Q: The target is the HTH domain-containing protein from Bacillus haynesii.

Target sequence: MKGALQMTLDQRCIVILKKVIHTSSYVSLDELMEEFEFSQRTVYYDVEKINHWLQNQQLEELNYVRSAGFYLSQNSRPQINNKLYSLTS

Starting minibinder sequence: PSRAELERMLDTLRESFKAALDEVEAQGGEQEYEEAQQAAEQNGQPPPPTRAERIFLSFQATKRAIERQLQ

Predicted starting complex, target first:
């Protein structure tokens, strides 16, 4: 099964996205790798899955700044958090 | 290109991205990166991107270009 609109997130994606939402600054690649014990490959792949899900919801995708990491604007965080809450309920 | 073609291009791009990341993990190459990182540090320059980071950045740039055509 492939190519279809992704309407849910796997657990790895959920923990990454929650970390970014609840961190006021950037979340570095190293932080994600160390906290969750993910490889660099895993993080980049999961970030794309997250962005695909966000795009399908017409929400802001994760911003990436080399040397700083991943970030979501403060304005987008409540909307994204509500969507995540819907998935876990 | 049509919307359907652009969506297929995005799907193909995602598959290529995954395959490229898998190949980096299988091949290694950390010694050459560590040498380049040390050289950059000695010259007061930011470290070069890892192979995985280059793949991610290239993927993001291509994806954005395709997405602009979907707007």
């Amino acid at each position: 099964m492939k190519g279809a609109l992704q309407m849910t997130l796997d657990q790895r994606c959920i923990v990454i996205l929650k970390k970014v939402i609840h961190t006021s600054s950037y979340v570095s690649l190293d932080e994600l790798m160390e906290e969750f014990e993910f490889s660099q490959r895993t993080v980049y792949y999961d970030v794309e899955k997250i962005n695909h899900w966000l795009q399908n919801q017409q929400l802001e995708e994760l911003n990436y700044v080399r040397s700083a990491g991943f970030y979501l604007s403060q304005n987008s965080r409540p909307q994204i958090n509500n969507k995540l809450y819907s998935l876990t309920s | 290109p049509s919307r359907a073609e652009l969506e297929r291009m995005l799907d193909t791009l995602r598959e290529s991205f995954k395959a490229a990341l898998d190949e980096v993990e299988a091949q290694g190459g950390e010694q050459e990166y560590e040498e380049a990182q040390q050289a950059a540090e000695q010259n007061g320059q930011p470290p070069p991107p890892t192979r995985a980071e280059r793949i991610f950045l290239s993927f993001q740039a291509t994806k954005r270009a395709i997405e602009r055509q979907l707007q």

All structures and outcomes discussed here are computed predictions, plausible but unconfirmed by measurement.

For the first trial, tell me if the binder mutations K18M and A52M compromise binding.

A: They don't; they are predicted to strengthen it. In the binder's third helix, A52 lies against target Q40 and Y44, and methionine extends that contact to R41. In the first helix, M18 keeps the lysine's contact with target Y45 and adds E48. Binder Y33 also engages target D30, M33 and Q40, while binder E53 leaves target Y44. The flexible methionines may fill the interface more fully, though neither can be credited alone. This design becomes the parent.

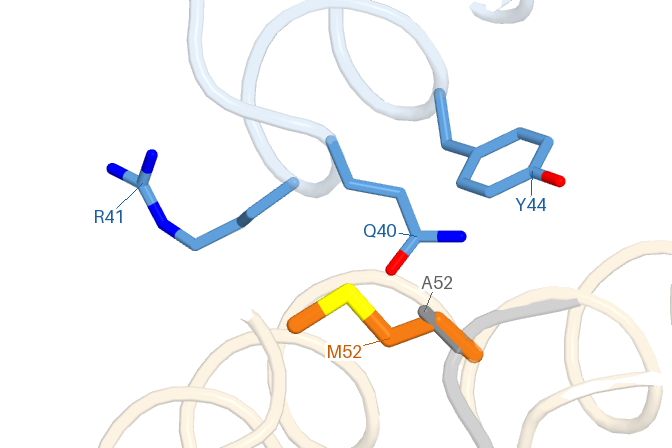
A52M is shown with target Q40, R41 and Y44, with the old side chain in gray, the new one in orange and target residues in blue. Each close-up shows one of several predicted models, with close polar atoms joined by dashes; the text goes by what most predictions agree on, which may be fewer bonds.

Q: True or false: F56E makes the design a weaker binder of the target.

A: True, it is predicted to become weaker. Binder F56, in the third helix, nestles among target Y44, V47, Y64 and F70, whereas glutamate reaches only Y44. Binder Y33 loses its new contacts too. A charged group is probably a poor match for this largely hydrophobic patch. The parent stays.

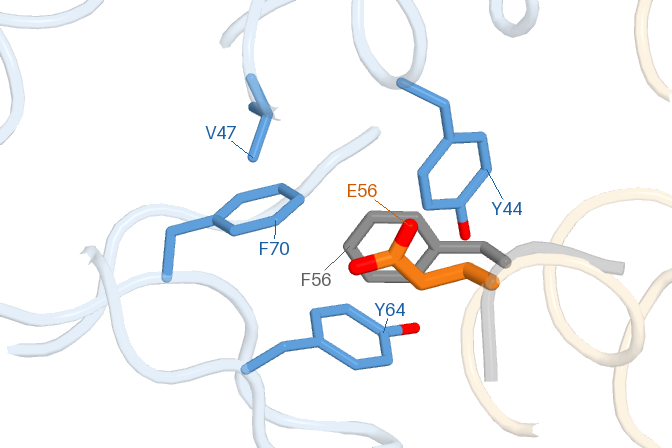
F56E is shown with target Y44, V47, Y64 and F70.

Q: Does R14H strengthen binding to the target?

A: No, modelled binding gets weaker. From the first helix, binder R14 forms a salt bridge with target E48, rests against H52 and hydrogen-bonds to Q55. Histidine touches and hydrogen-bonds to E48 alone. It seems to lack the reach and charge this site favors, despite a new salt bridge between binder E25 and target R41. R14 is kept.

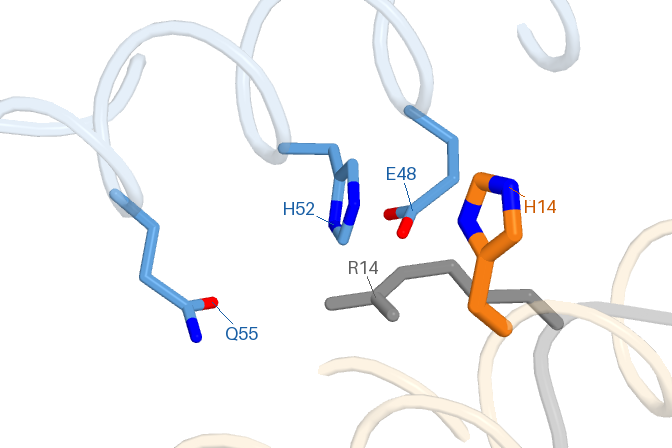
R14H is shown with target E48, H52 and Q55.

Q: Can you tell me how binding shifts, if at all, with D22Q and E25Y?

A: It hardly shifts in the predictions. Both positions are in the first helix, facing target R41. Binder Q22 replaces the aspartate's salt bridge to that arginine with a hydrogen bond and drops a hydrogen bond to target Y45. Binder Y25 leans on the arginine as the glutamate does, and binder Q37 gains a hydrogen bond to target D30. Neither negative charge appears essential, and the parent is unchanged.

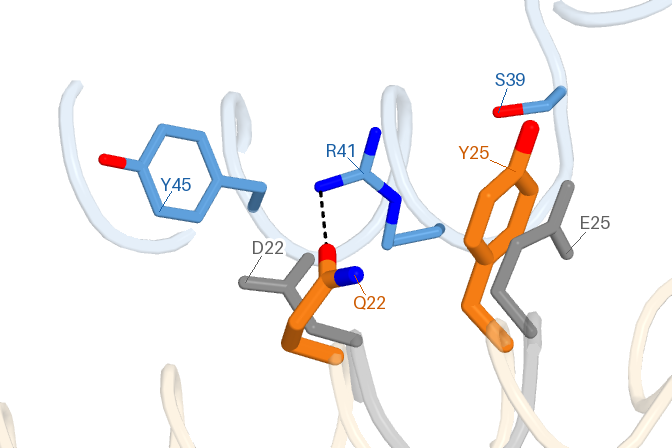
D22Q and E25Y are shown with target S39, R41 and Y45.

Q: Does T50W compromise binding relative to the parent?

A: Yes, it is predicted to. Binder T50, in the loop before the third helix, hydrogen-bonds to target Q40, which tryptophan only grazes. Binder F17 also loses contact with target E48, and binder L21 with target Y44 and Y45. The bulky ring may disturb how the first helix sits. The mutation is dropped.

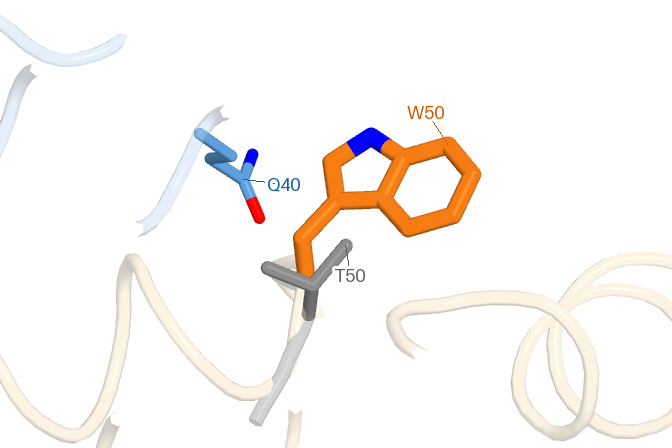
T50W is shown with target Q40.

Q: Is it true that F17M with M52T would leave binding unaffected?

A: No, predicted binding drops sharply. In the first helix, binder F17 touches target Y44 and E48, but methionine retains only E48. Binder T52 still meets target Q40, R41 and Y44, with a shorter side chain. Binder Y33 loses its contacts, although binder L21 and E53 gain some. Poorer packing around target Y44 may be responsible, but the two mutations' effects can't be separated. Neither is kept.

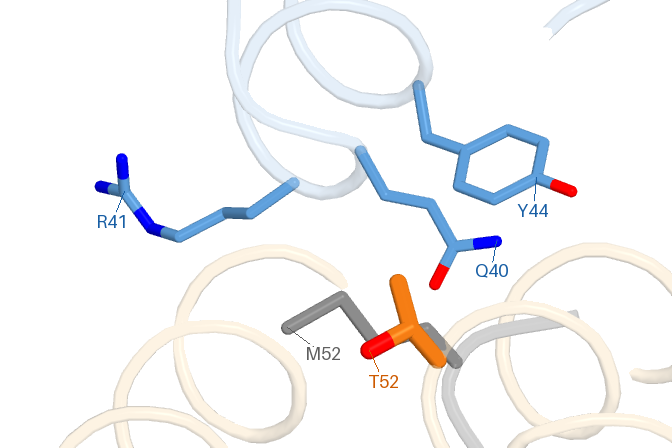
M52T is shown with target Q40, R41 and Y44.

Q: Tell me if T50S compromises binding.

A: It doesn't; predicted binding strengthens. Serine preserves the loop's hydrogen bond to target Q40 while shedding threonine's methyl group. Elsewhere, binder E25 gains a salt bridge with target R41, and binder Q37 a hydrogen bond to target D30. The smaller residue may let the neighboring helices settle more favorably, though its own contact doesn't explain the gain. The new parent carries K18M, T50S and A52M.

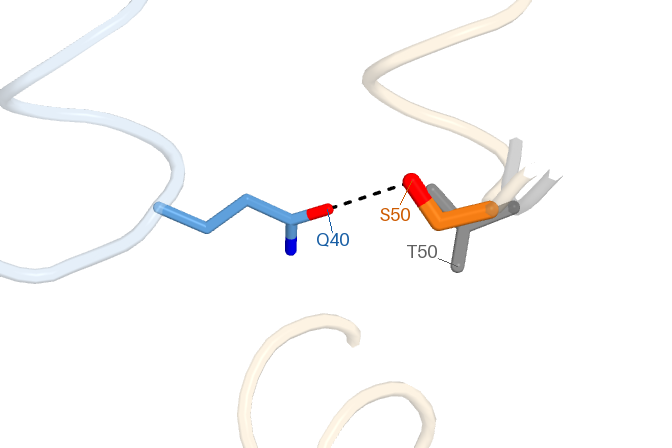
T50S is shown with target Q40.

Q: True or false: D22Y with S50E makes this a weaker binder.

A: False; its computed binding barely moves. Binder Y22 lies against target R41 in place of the salt bridge, and binder E50 maintains the hydrogen bond to target Q40. Binder E25 gains a hydrogen bond to target S39, while binder E30 loses one to the backbone of target R41. Gains and losses may balance. The parent keeps D22 and S50.

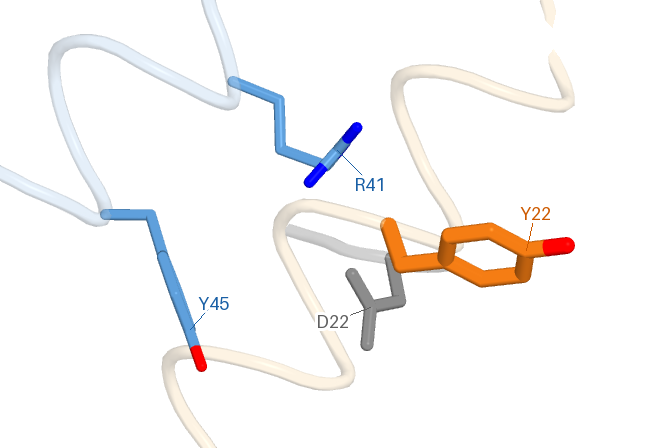
D22Y is shown with target R41 and Y45.

Q: Does S50H strengthen binding?

A: No, binding is predicted to get much weaker. Histidine still hydrogen-bonds to target Q40 and also presses against it. However, binder F17 loses target E48, and binder E30 loses target S39 and its hydrogen bond to the Q40 backbone. As with tryptophan, a ring in this loop seems to unsettle contacts farther away. Serine stays.

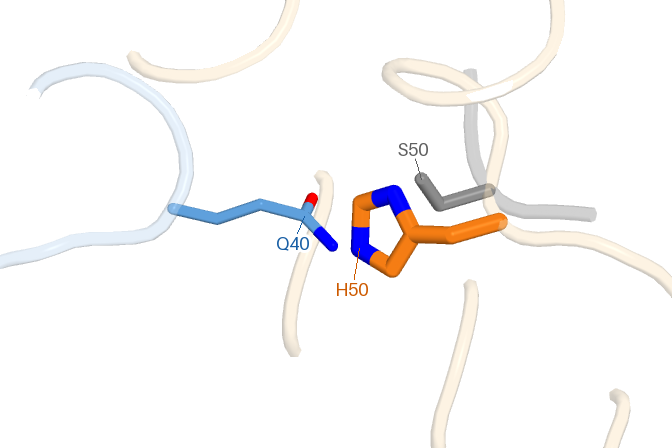
S50H is shown with target Q40.

Q: How does binding shift, if at all, with the M52W variant?

A: It shifts downward in the predictions. Tryptophan meets the same target residues as methionine: Q40, R41 and Y44. Yet binder R14 loses its hydrogen bond to target Q55, and binder E30 parts from target S39 and the Q40 backbone. A large, rigid ring probably fits here less readily than a flexible chain. M52 is retained.

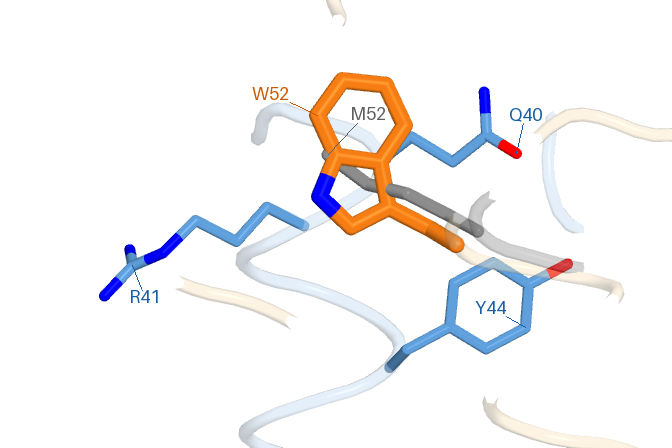
M52W is shown with target Q40, R41 and Y44.

Q: Does E53I compromise binding relative to the parent?

A: Yes, the predicted loss is large. Binder E53, in the third helix, hydrogen-bonds to target Y64 and lies along R66, forming a salt bridge with it. Isoleucine touches target Y44 and Y64 but can make neither polar interaction. Hydrophobic contact apparently cannot replace a well-placed carboxylate here, so the parent stands.

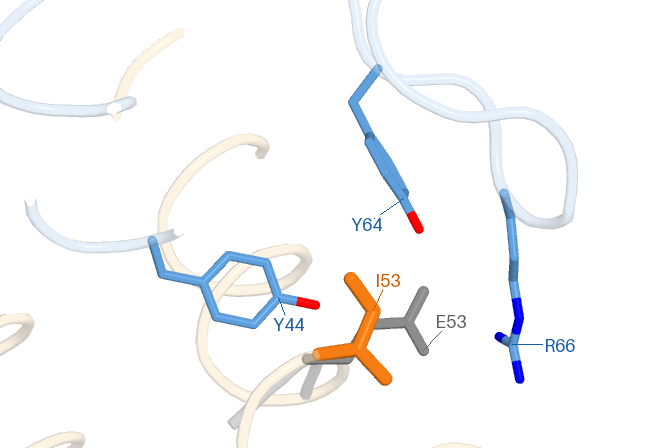
E53I is shown with target Y44, Y64 and R66.

Q: Is it true that F17Y with F56N would leave binding unaffected?

A: No, binding is expected to fall steeply. Binder Y17 keeps target E48 but loses Y44. Binder N56 touches only target Y44, giving up V47, Y64 and F70, and binder E30 also loses some contacts. The result echoes F56E and suggests that the hydrophobic patch needs covering, though F17Y may share the cost. Both are discarded.

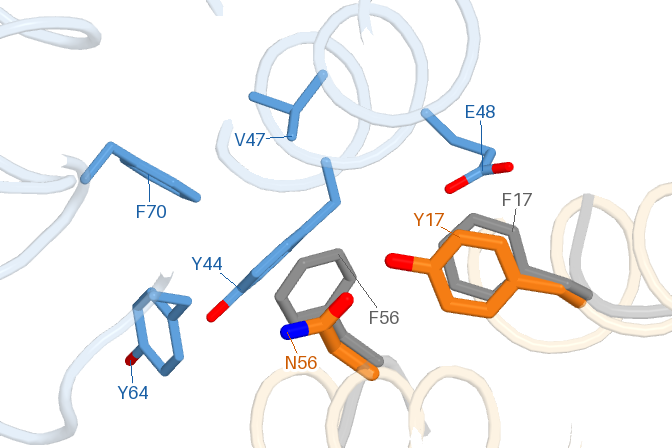
F56N and F17Y are shown with target Y44, V47, E48, Y64 and F70.

Q: Tell me if F59K compromises binding.

A: No, predicted binding is intact and about level. Binder F59, in the third helix, rests against target E48, and lysine adds a salt bridge to that contact. Meanwhile, binder R14 loses its own bridge to target E48 and its hydrogen bond to Q55, and binder E25 loses its bridge to target R41. The lysine may simply trade one charge pairing for another. F59 remains in the parent.

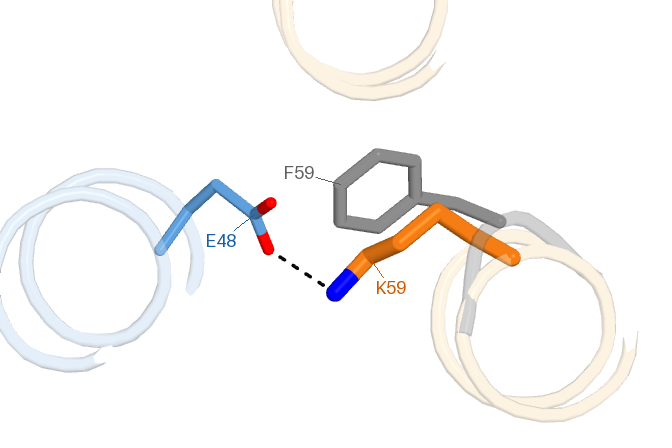
F59K is shown with target E48.

Q: True or false: E30Y with K63Q makes the design a weaker binder.

A: True, it is modelled as far weaker. From the second helix, binder E30 touches target S39 and Q40 and hydrogen-bonds to the backbone of Q40 and R41. Tyrosine instead meets only target M33. In the third helix, binder K63 forms salt bridges with target E48 and E61, which neutral glutamine scarcely reaches. Either loss of polar anchoring could drive the decline, and neither mutation is carried forward.

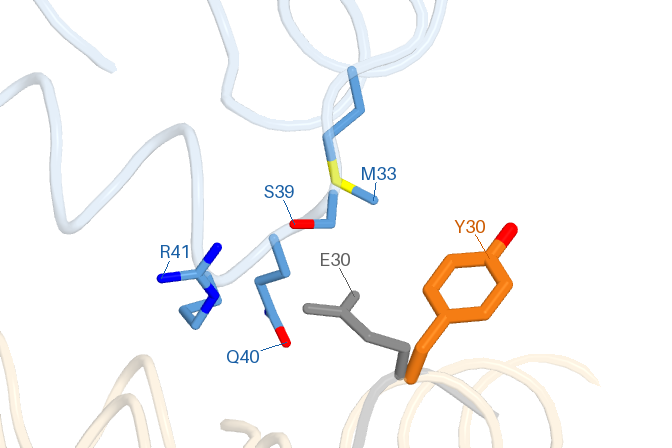
E30Y is shown with target M33, S39, Q40 and R41.

Q: Does R14Y with Y33K strengthen binding?

A: No, predicted binding gets far weaker. Binder Y14 touches target M1 and E48 but lacks arginine's salt bridge to E48 and hydrogen bonds to H52 and Q55. In the second helix, binder Y33 covers target L29, M33 and Q40 and hydrogen-bonds to D30. Lysine forms a salt bridge with target D30 and keeps Q40, but leaves the two hydrophobic residues. The new bridge seems too little to offset the combined losses. The parent holds.

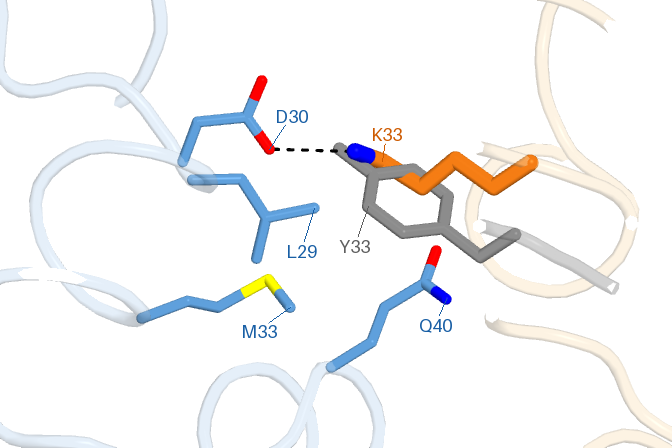
Y33K is shown with target L29, D30, M33 and Q40.

Q: Can you tell me how binding shifts, if at all, with F56L?

A: It shifts far downward in the predictions. Leucine retains target Y44 and Y64 but misses V47 and F70. Hydrogen bonds from binder E30 to the target R41 backbone and from binder S50 to target Q40 also disappear. Hydrophobicity alone appears insufficient, and the patch probably needs the size and flat shape of phenylalanine. F56 is kept.

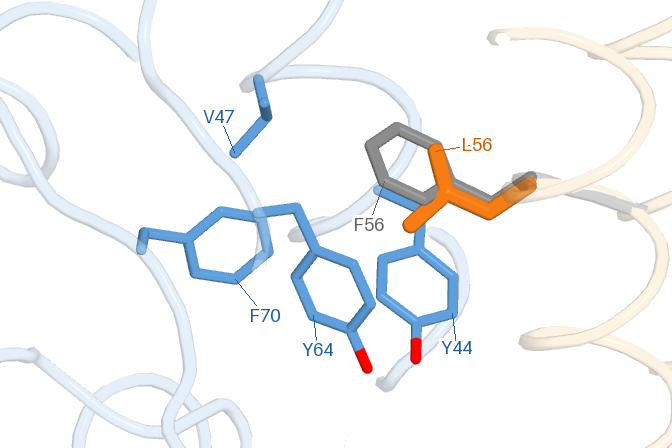
F56L is shown with target Y44, V47, Y64 and F70.

Q: Does M18I with D22F compromise binding relative to the parent?

A: No, it is predicted to roughly match it. Binder I18 keeps target Y45 but loses E48, while binder F22 exchanges the salt bridge with target R41 for packing against R41 and Y45. This stretch of the first helix seems tolerant, although opposing effects could be cancelling. The parent is retained.

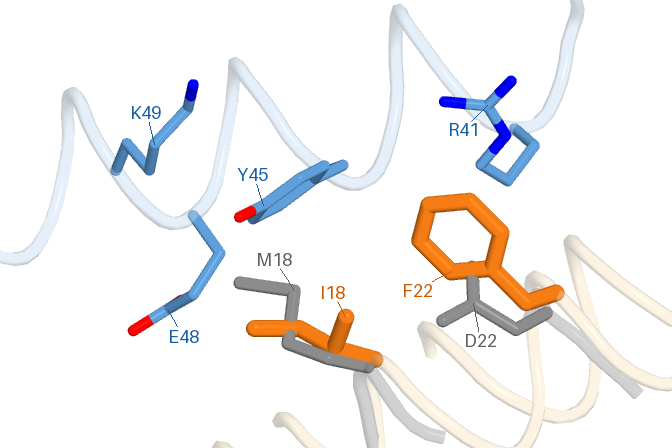
D22F and M18I are shown with target R41, Y45, E48 and K49.

Q: Which design is best overall?

A: The one carrying K18M, T50S and A52M, which is predicted to bind far better than the starting design and has a confidently modelled interface.

Final sequence: PSRAELERMLDTLRESFMAALDEVEAQGGEQEYEEAQQAAEQNGQPPPPSRMERIFLSFQATKRAIERQLQ

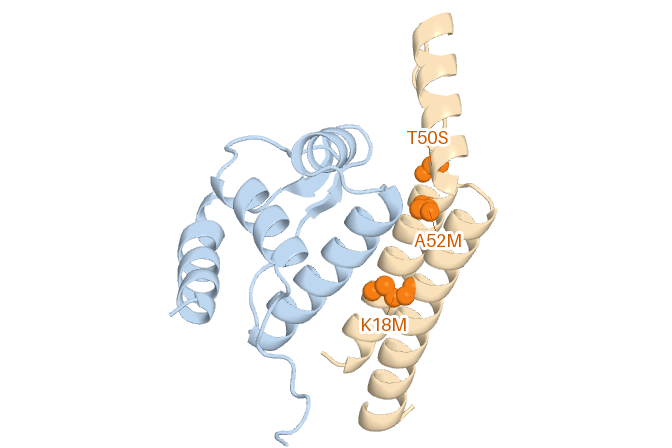
The whole final complex is shown with the target in pale blue, the binder in pale orange and the side chains that differ from the start as orange spheres.

Q: What does this target want from a binder?

A: The predictions favor an aromatic center flanked by charged anchors. Single mutations make the clearest case for binder F56 against target Y44, V47, Y64 and F70, for binder E53 pairing with target Y64 and R66, and for binder R14 spanning target E48, H52 and Q55. Paired mutations suggest, less firmly, keeping the binder's aromatic F17 and Y33 and its charged E30 and K63.

Near target Q40, the predictions favor a small hydrogen-bonding serine at binder position 50, although glutamate is tolerated alongside D22Y, and a flexible methionine at 52. Binder positions 18, 22, 25 and 59 appear more permissive.

They disfavor rings at binder positions 50 and 52, smaller or polar replacements at 56, histidine at 14 and isoleucine at 53. Even a side chain that keeps its local partners can lower predicted binding, so contacts across the rest of the interface need preserving too.